The site on this bacterial DUF305 domain-containing protein posed a problem of mixed chemistry. Its helices were crowded with lysines and glutamates, with small and aliphatic residues scattered among them, so a binder had to find apolar surface to cover while accommodating neighbouring charges of both signs.

Target sequence: MKKSQMALLSLLVVMPLTGMAQKAEMNMTHNMPDSPASKEYMAGMQKMHHNMMAAMKEQDPDRAFASGMAEHHKGAIAMAETELKYGKDPEMRKMAQEIIKAQKGEIEQLEKWLQK

Starting nanobody: QVKLEESGGGSVQAGGSLRLSCAASGHISSIYVMGWFRQVPGKEREGVARIGSLYGTTWYADSVRDRFTISQDNAKNTVYLQMNSLKLEDTAIYYCTLDEIWLPGGVTEDAVWGQGTQVTVSS

This is the structural model for those sequences.
């Protein structure tokens, strides 16, 4: 079975090339312009961060949690909207829809609690 | 229940512009998606543009990209569709929609629909 040893040698040779190609690919990705989806994800995360920082100025720790978590969930919904806009994978798109539904319900509970 | 009131349709020559408005009233969640679909008689309706209420995420059909612009005034629960460089193919009934879930080009079964406004583009 000499071809099995040639396949093993081929795997060994490919491993250094795969490592070099993987490293080069990582470097190229690091220098590539952001995709439209990545730009939208990052913009939404910046807005969410700003809103959460403002919300967490509450002096009562329970109110800070409820207010901050409500803003976190709004950012997560915006991220899911971006996934549904650009994403193609059915499993990830289904998860995005489920996130929107679940976190709208939690936002409602958090905001209702804040009005006590 | 939610009610949608559309305005701004009409007739225009090819190359011209129109601006549609849609105001939502009633019990409205703070988190929703509004937009526009259109239908040529005898054909299936198609999505035109959508905008999310939270962060203003937009979507456009390829056939209208760079010619149409959707915008919103969340204080009034109103969306606007600026339609520029209109073509004969843009002739349709335009329907405003409101939905709870973001679906580019589509709607859920729970979507609210306006009554529609005619847009006619002539040569």
């Amino acid at each position: 079975m000499k071809k099995s040893q040639m396949a093993l040698l081929s795997l060994l040779v490919v491993m250094p090339l795969t490592g070099m190609a993987q490293k080069a690919e990582m470097n190229m990705t690091h220098n590539m312009p952001d995709s439209p989806a990545s730009k939208e994800y990052m913009a939404g995360m910046q807005k969410m961060h700003h809103n959460m920082m403002a919300a967490m100025k509450e002096q009562d720790p329970d109110r800070a949690f409820a207010s901050g978590m409500a803003e976190h969930h709004k950012g997560a919904i915006a991220m899911a909207e971006t996934e549904l806009k650009y994403g193609k994978d059915p499993e990830m798109r289904k998860m995005a829809q489920e996130i929107i539904k679940a976190q709208k319900g939690e936002i409602e509970q958090l905001e209702k609690w804040l009005q006590k | 229940q939610v009610k949608l009131e559309e305005s701004g349709g009409g007739s225009v020559q090819a190359g011209g512009s129109l601006r549609l408005s849609c105001a939502a009233s009633g019990h409205i969640s703070s988190i929703y998606v509004m937009g526009w679909f259109r239908q040529v008689p005898g054909k299936e309706r198609e999505g035109v543009a959508r905008i999310g209420s939270l962060y203003g995420t937009t979507w456009y059909a390829d056939s209208v990209r760079d010619r149409f612009t959707i915008s919103q005034d969340n204080a009034k629960n109103t969306v606007y569709l600026q339609m520029n460089s209109l073509k004969l193919e843009d002739t349709a009934i335009y329907y405003c929609t409101l939905d709870e879930i973001w679906l580019p080009g589509g709607v859920t079964e729970d979507a609210v629909w306006g009554q529609g406004t005619q847009v006619t583009v002539s040569s």

Every structure and every statement about binding here comes from computational prediction, not measurement. Nanobody residues are numbered sequentially along the chain.

## Variant 1: Y55V

With Y55V, predicted affinity fell sharply. In the parent sequence, Tyr55 of CDR2 lay against the target's Gly44, Lys47, Gly75 and Ala78; with valine, the nanobody could not be placed reliably. Glycine and alanine leave hollows on a helix, which valine was probably too short to fill.

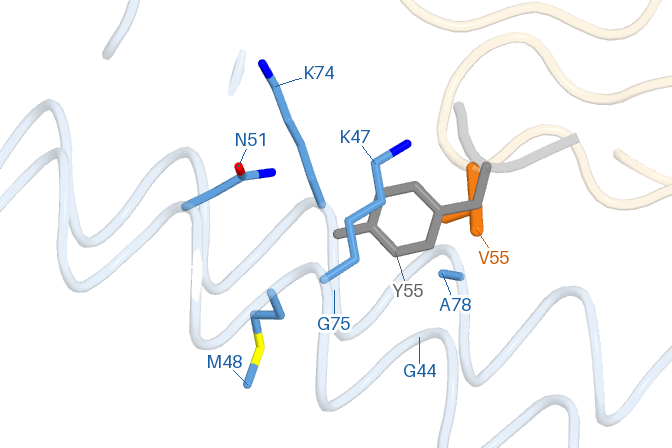
Y55V near target Gly44, Lys47, Gly75 and Ala78, with the old side chain gray, the new one orange and target residues blue. The close-ups each come from a single predicted structure, whose polar contacts are dashed; only those that persist from model to model count as bonds in the text.

## Variant 2: I101D

I101D left predicted affinity essentially unchanged. Ile101 in CDR3 had rested on the target's Lys101, whereas aspartate only grazed Lys101 and Lys104. The binder's Glu100 also lost its salt bridge to target Lys104. Extra negative charge near the lysines may have offset these losses, but the edit was not kept.

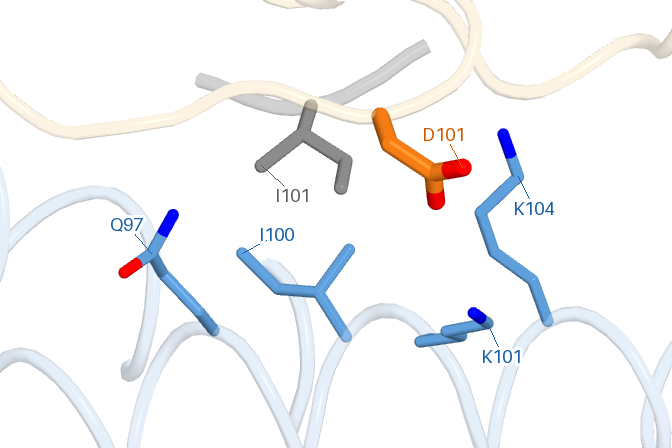
I101D beside target Lys101 and Lys104.

## Variant 3: S29T

The S29T variant was predicted to bind about as tightly as the parent sequence, which stayed in place. Serine and threonine at this CDR1 position both just brushed target Lys104, leaving the added methyl group little to do.

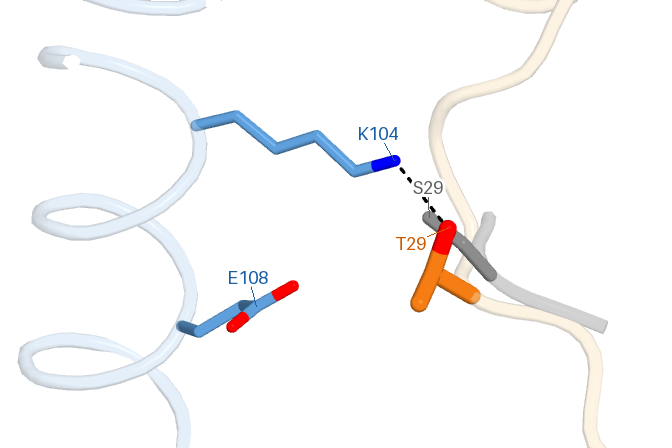
S29T with target Lys104 and Glu108.

## Variant 4: G105D

Predicted affinity increased with G105D. Gly105 in CDR3 had no consistent contact, while aspartate came lightly against target Arg93, and the binder's Leu103 settled onto target Gln97. Attraction to the arginine or a less flexible loop could have been responsible, though no salt bridge appeared. This became the parent sequence.

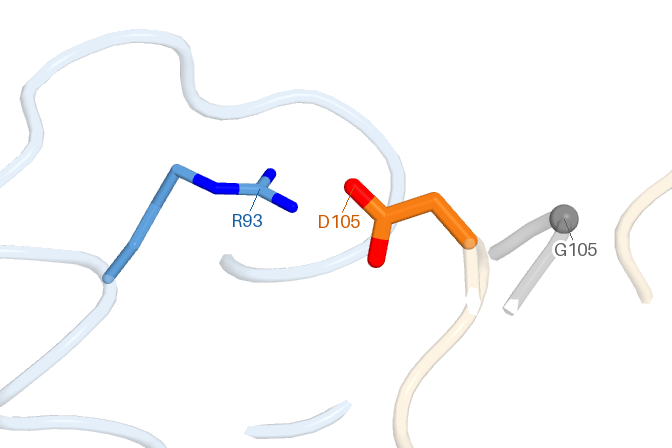
G105D near target Arg93.

## Variant 5: D105W

D105W was expected to reduce affinity. Tryptophan lay more fully against target Arg93 than aspartate had, but the binder's Ile101 lost the contact it now made with target Ile100. The indole removed a complementary charge and may have displaced the loop. Asp105 stayed.

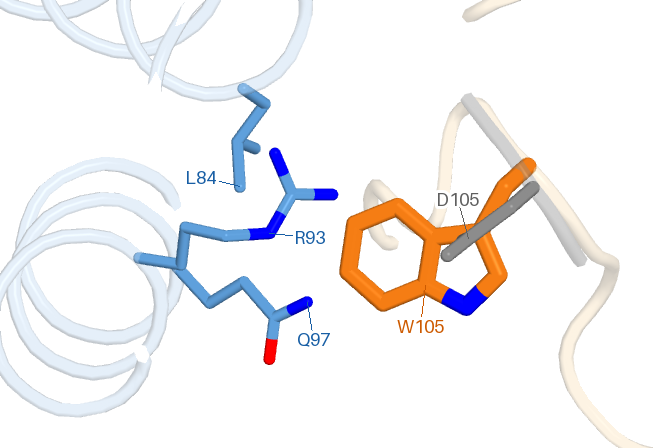
D105W with target Leu84, Arg93 and Gln97.

## Variant 6: Y55I/I101W

The pair Y55I/I101W was predicted to bind far more weakly. Tyr55 had covered the target's glycine and alanine patch, and Ile101 had met target Ile100, but the variant had no dependable binding mode. The edits could not be separated, although the valine result made another branched aliphatic residue at 55 a plausible cause.

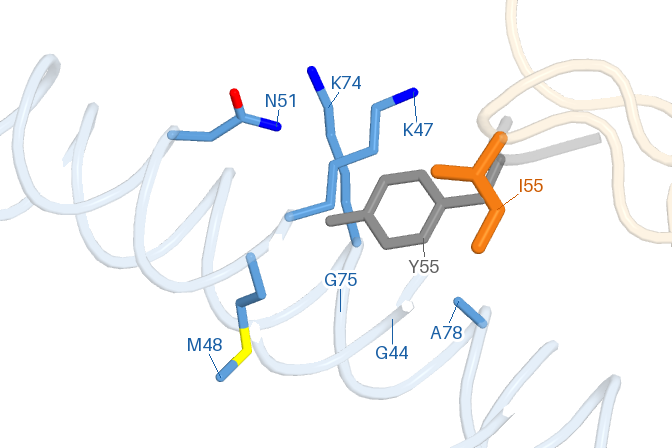
Y55I, laid onto the earlier design's pose, near target Gly44, Lys47, Gly75 and Ala78.

## Variant 7: S29H

S29H made no appreciable difference to predicted affinity. Histidine traded serine's glancing contact with target Lys104 for an equally faint one with Glu108, as expected of a position at the rim of the interface. Ser29 was retained.

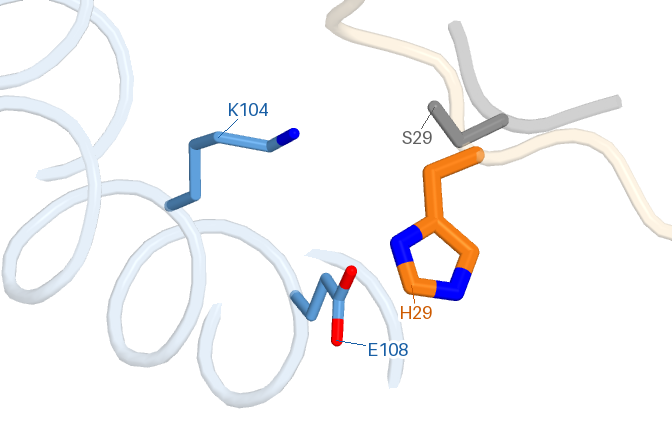
S29H beside target Lys104 and Glu108.

## Variant 8: P104L

The modelled interaction got weaker with P104L. Pro104 in CDR3 had sat on target Leu84; leucine kept that contact and reached Arg93 as well, so the contacts did not explain the decline. Proline restricts the backbone, and perhaps that restraint mattered more than extra surface.

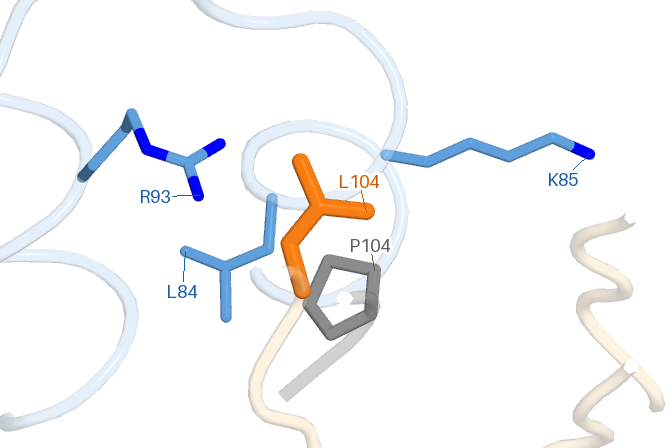
P104L with target Leu84, Lys85 and Arg93.

## Variant 9: I31L

Predicted affinity decreased with I31L. Leucine preserved this CDR1 position's packing and backbone hydrogen bond with target Lys104, but lost isoleucine's contact with Ile107. In CDR2, Thr57 also gave up its hydrogen bond and packing with target Glu81. Moving the side chain's branch point may have shifted how the whole nanobody sat.

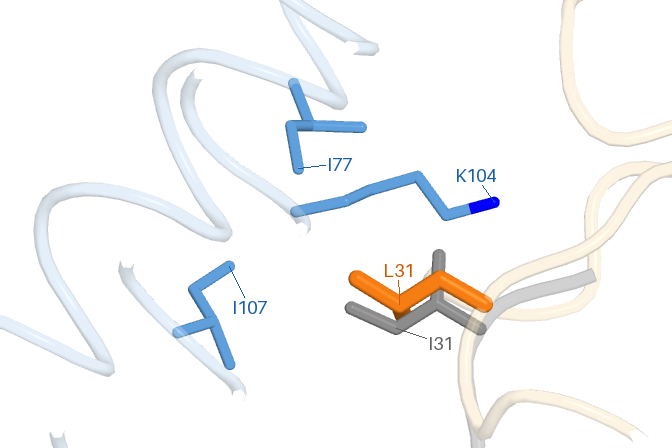
I31L among target Ile77, Lys104 and Ile107.

## Variant 10: S29L/I31R

Combining S29L/I31R was expected to reduce affinity greatly. Ser29 had only skimmed target Lys104, while Ile31 had lain against Lys104 and Ile107; the variant yielded no trustworthy complex. Since position 29 had tolerated other edits, the likelier culprit was arginine, which would bring positive charge beside a lysine, but neither edit was tested alone.

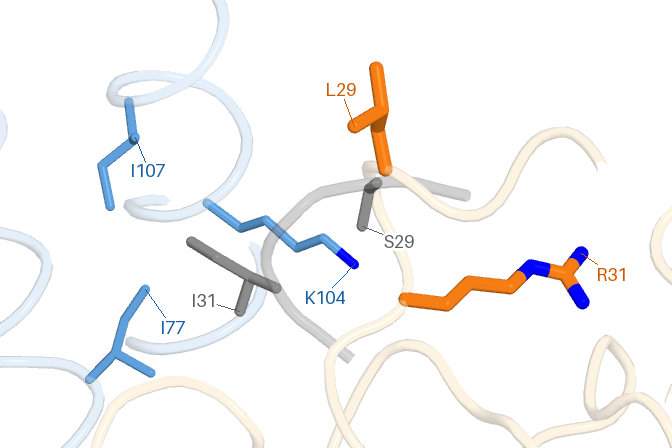
S29L/I31R, laid onto the earlier design's pose, near target Ile77, Lys104 and Ile107.

## Variant 11: W102F

The W102F variant was predicted to bind more tightly. Trp102 in CDR3 had touched target Glu81 and Leu84, and phenylalanine kept only Glu81. That did not account for the gain, though the smaller ring may have fitted with less strain. The edit joined G105D in the parent sequence.

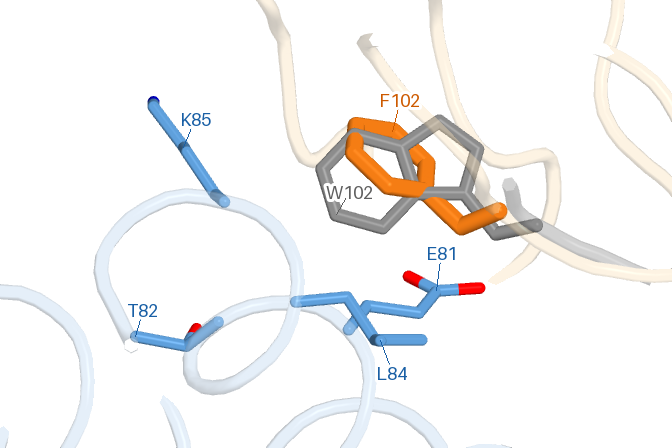
W102F beside target Glu81, Leu84 and Lys85.

## Variant 12: T57K

With T57K, predicted affinity fell. Lysine spread across target Glu40, Glu81, Thr82 and Lys85, forming a salt bridge to Glu40 and a hydrogen bond to Thr82, and the binder's Leu54 reached target Ala78. However, threonine's hydrogen bond to Glu81 disappeared, and Tyr55 came off target Gly75. Those close fits were apparently worth more than a long, flexible side chain's new contacts.

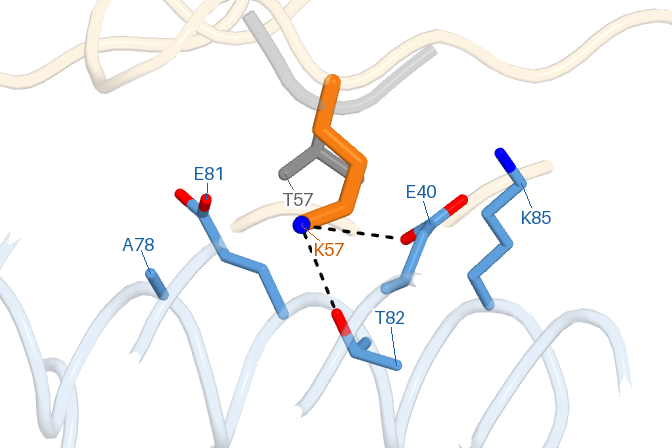
T57K with target Glu40, Glu81, Thr82 and Lys85.

## Variant 13: Y55E

Y55E made the modelled interaction much weaker. Glutamate formed a salt bridge with target Lys47 and still touched Ala78, but left Gly44 and Gly75 uncovered. A carboxylate is costly to strip of water, and the ion pair seemed a poor exchange for the ring.

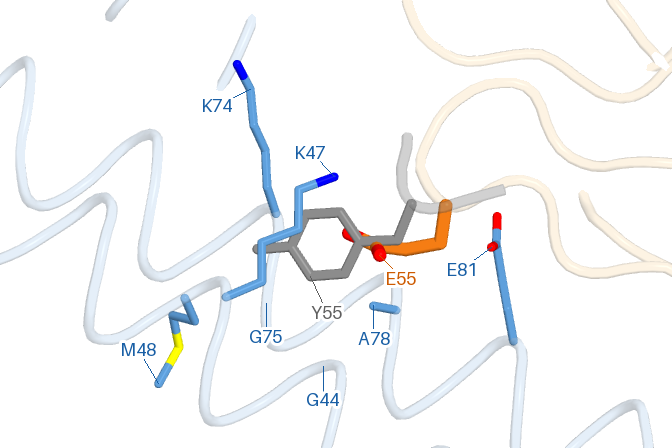
Y55E near target Gly44, Lys47, Gly75 and Ala78.

## Variant 14: G52S/T58N

Predicted affinity rose with G52S/T58N, both in CDR2. Gly52 had scarcely reached target Glu81, whereas serine donated a hydrogen bond to it. Asn58 kept threonine's backbone hydrogen bond to target Lys85, and Leu54 gained contact with target Ala78. The new hydroxyl offered an explanation, but neither edit was isolated. Both entered the parent sequence.

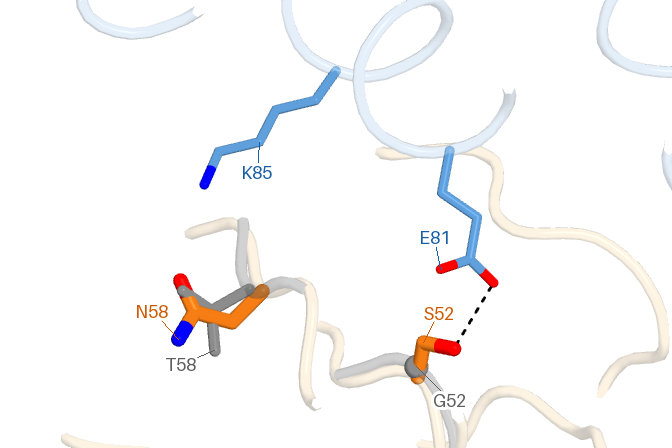
G52S/T58N beside target Glu81 and Lys85.

## Variant 15: P104M

P104M was predicted to bind more weakly. Methionine moved from proline's partner, target Leu84, to Lys85. Although Ile31 picked up target Ile77, Thr57 lost its hydrogen bond to target Glu81. As with leucine, freeing the backbone may have unsettled CDR3.

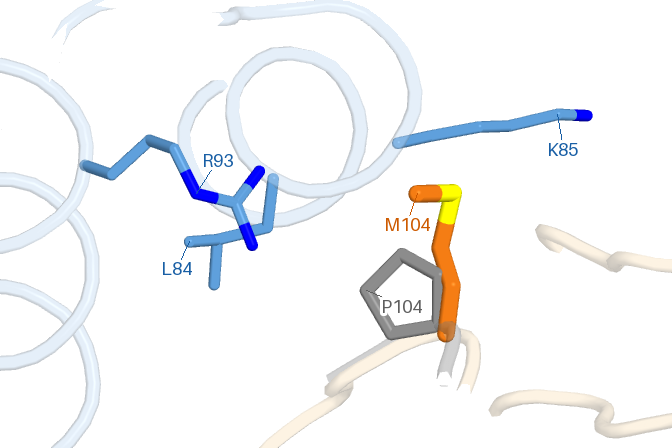
P104M with target Leu84, Lys85 and Arg93.

## Variant 16: Y55Q

Predicted affinity decreased with Y55Q. Glutamine held on to target Lys47 and Ala78 but missed both glycines that tyrosine had covered, and an added hydrogen bond from Asn58 to target Lys85 did not compensate. The drop was milder than with glutamate, perhaps because an amide is easier to bury, though the parent sequences differed.

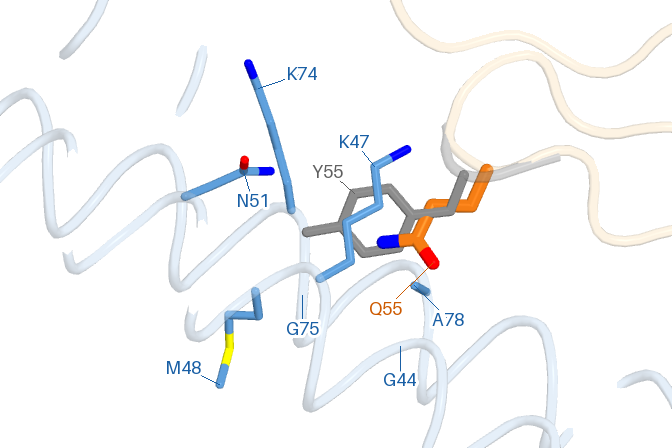
Y55Q near target Gly44, Lys47, Gly75 and Ala78.

## Variant 17: I31W/E100W

For I31W/E100W, the fall in predicted affinity was large. Trp31 contacted target Ile77, Lys104 and Ile107, and Trp100, in CDR3, leaned on Lys104. Yet the backbone hydrogen bonds that Ile31 and Glu100 had made to that lysine vanished, along with the salt bridge. Leu54 also left target Ala78, while Asn58 added a hydrogen bond to target Lys85. Together, the bulky rings probably crowded Lys104 while depriving it of polar partners.

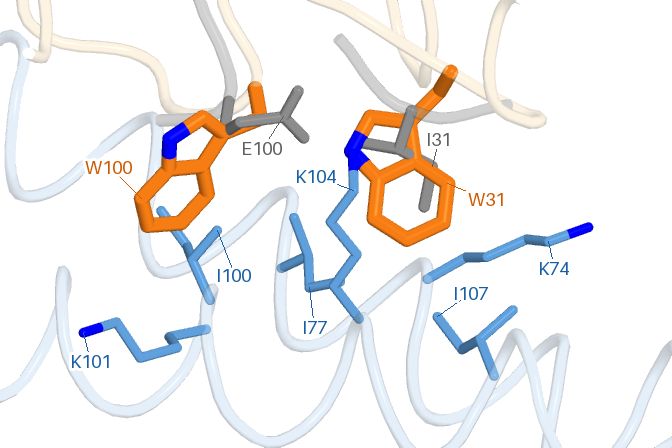
I31W/E100W around target Ile77, Lys104 and Ile107.

## Variant 18: L54Y/T57E

The L54Y/T57E variant was predicted to bind much more weakly. Tyr54 kept leucine's contacts with target Lys74, Ile77 and Ala78 and hydrogen-bonded to Glu81. Glu57 abandoned Glu81 to lie against target Glu40 and form a salt bridge with Lys47. Elsewhere, Ser30 and Tyr55 gained hydrogen bonds to target Glu111 and Asn51, respectively, and Ile31 touched target Ile107. But Ser52 lost its bond to Glu81, and Tyr55 lifted off both glycines. Added bulk, repulsion between glutamates, or both may have pushed CDR2 out of position.

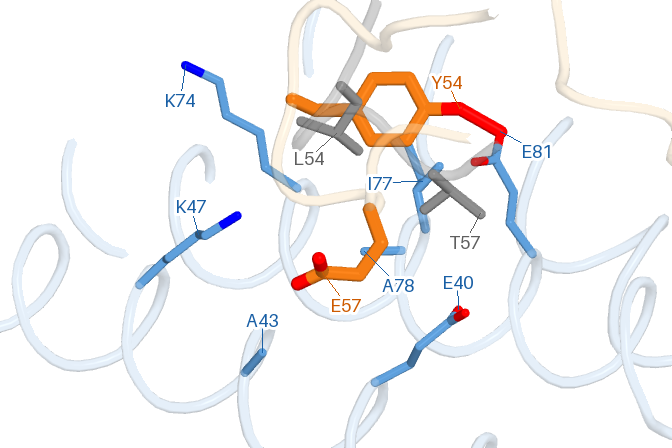
L54Y/T57E with target Glu40, Lys47, Lys74, Ile77, Ala78 and Glu81.

## Variant 19: L103N

With L103N, predicted affinity held roughly steady. Leucine's packing against target Gln97 gave way to a hydrogen bond from asparagine to Arg93, apparently an even trade for this CDR3 position. The edit was not adopted.

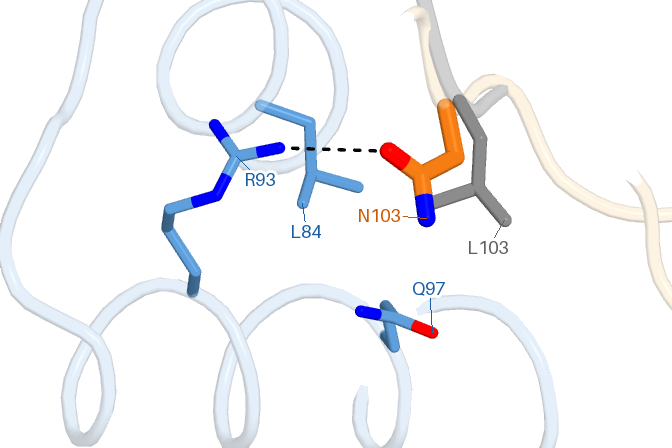
L103N beside target Arg93 and Gln97.

## The resulting design

The best design overall carried G52S/T58N/W102F/G105D. It was predicted to bind far more tightly than the starting nanobody, with a confidently modelled interface.

Final sequence: QVKLEESGGGSVQAGGSLRLSCAASGHISSIYVMGWFRQVPGKEREGVARISSLYGTNWYADSVRDRFTISQDNAKNTVYLQMNSLKLEDTAIYYCTLDEIFLPDGVTEDAVWGQGTQVTVSS

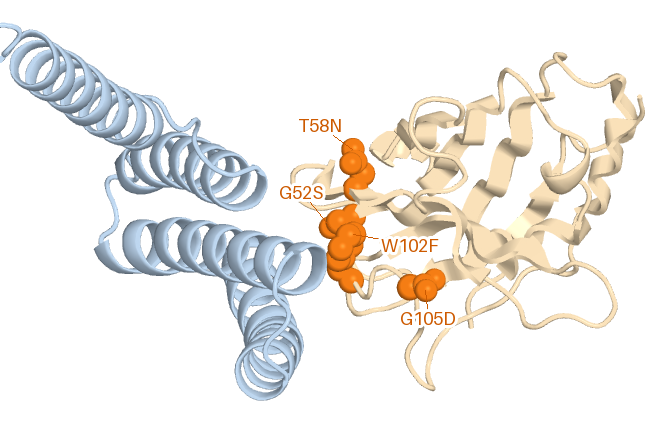
The whole final complex, with the target pale blue, the binder pale orange and side chains that differ from the start as orange spheres.

## What this target wants from a binder

The predictions favored a CDR2 fitted closely to the helices. Tyr55 covered target Gly44, Lys47, Gly75 and Ala78, and no aliphatic, amide or acidic replacement tried matched its flat ring. Leu54 lay alongside on target Lys74, Ile77 and Ala78. Small hydroxyl side chains at binder positions 52 and 57 suited target Glu81, while the backbone at 58 engaged target Lys85.

At target Lys104, the favored arrangement was isoleucine at binder position 31 and glutamate at 100, providing backbone hydrogen bonds and a salt bridge. The rest of CDR3 did best with phenylalanine at 102 against target Glu81 and Lys85, proline at 104 on target Leu84, and aspartate at 105 near target Arg93. Binder positions 29, 101 and 103 tolerated the single edits tried.

The models argued against long charged side chains at 57, flexible replacements for Pro104, and extra bulk around target Lys104. New salt bridges and broader packing did not raise predicted affinity when they came at the cost of the tyrosine's fit or the existing hydrogen bonds.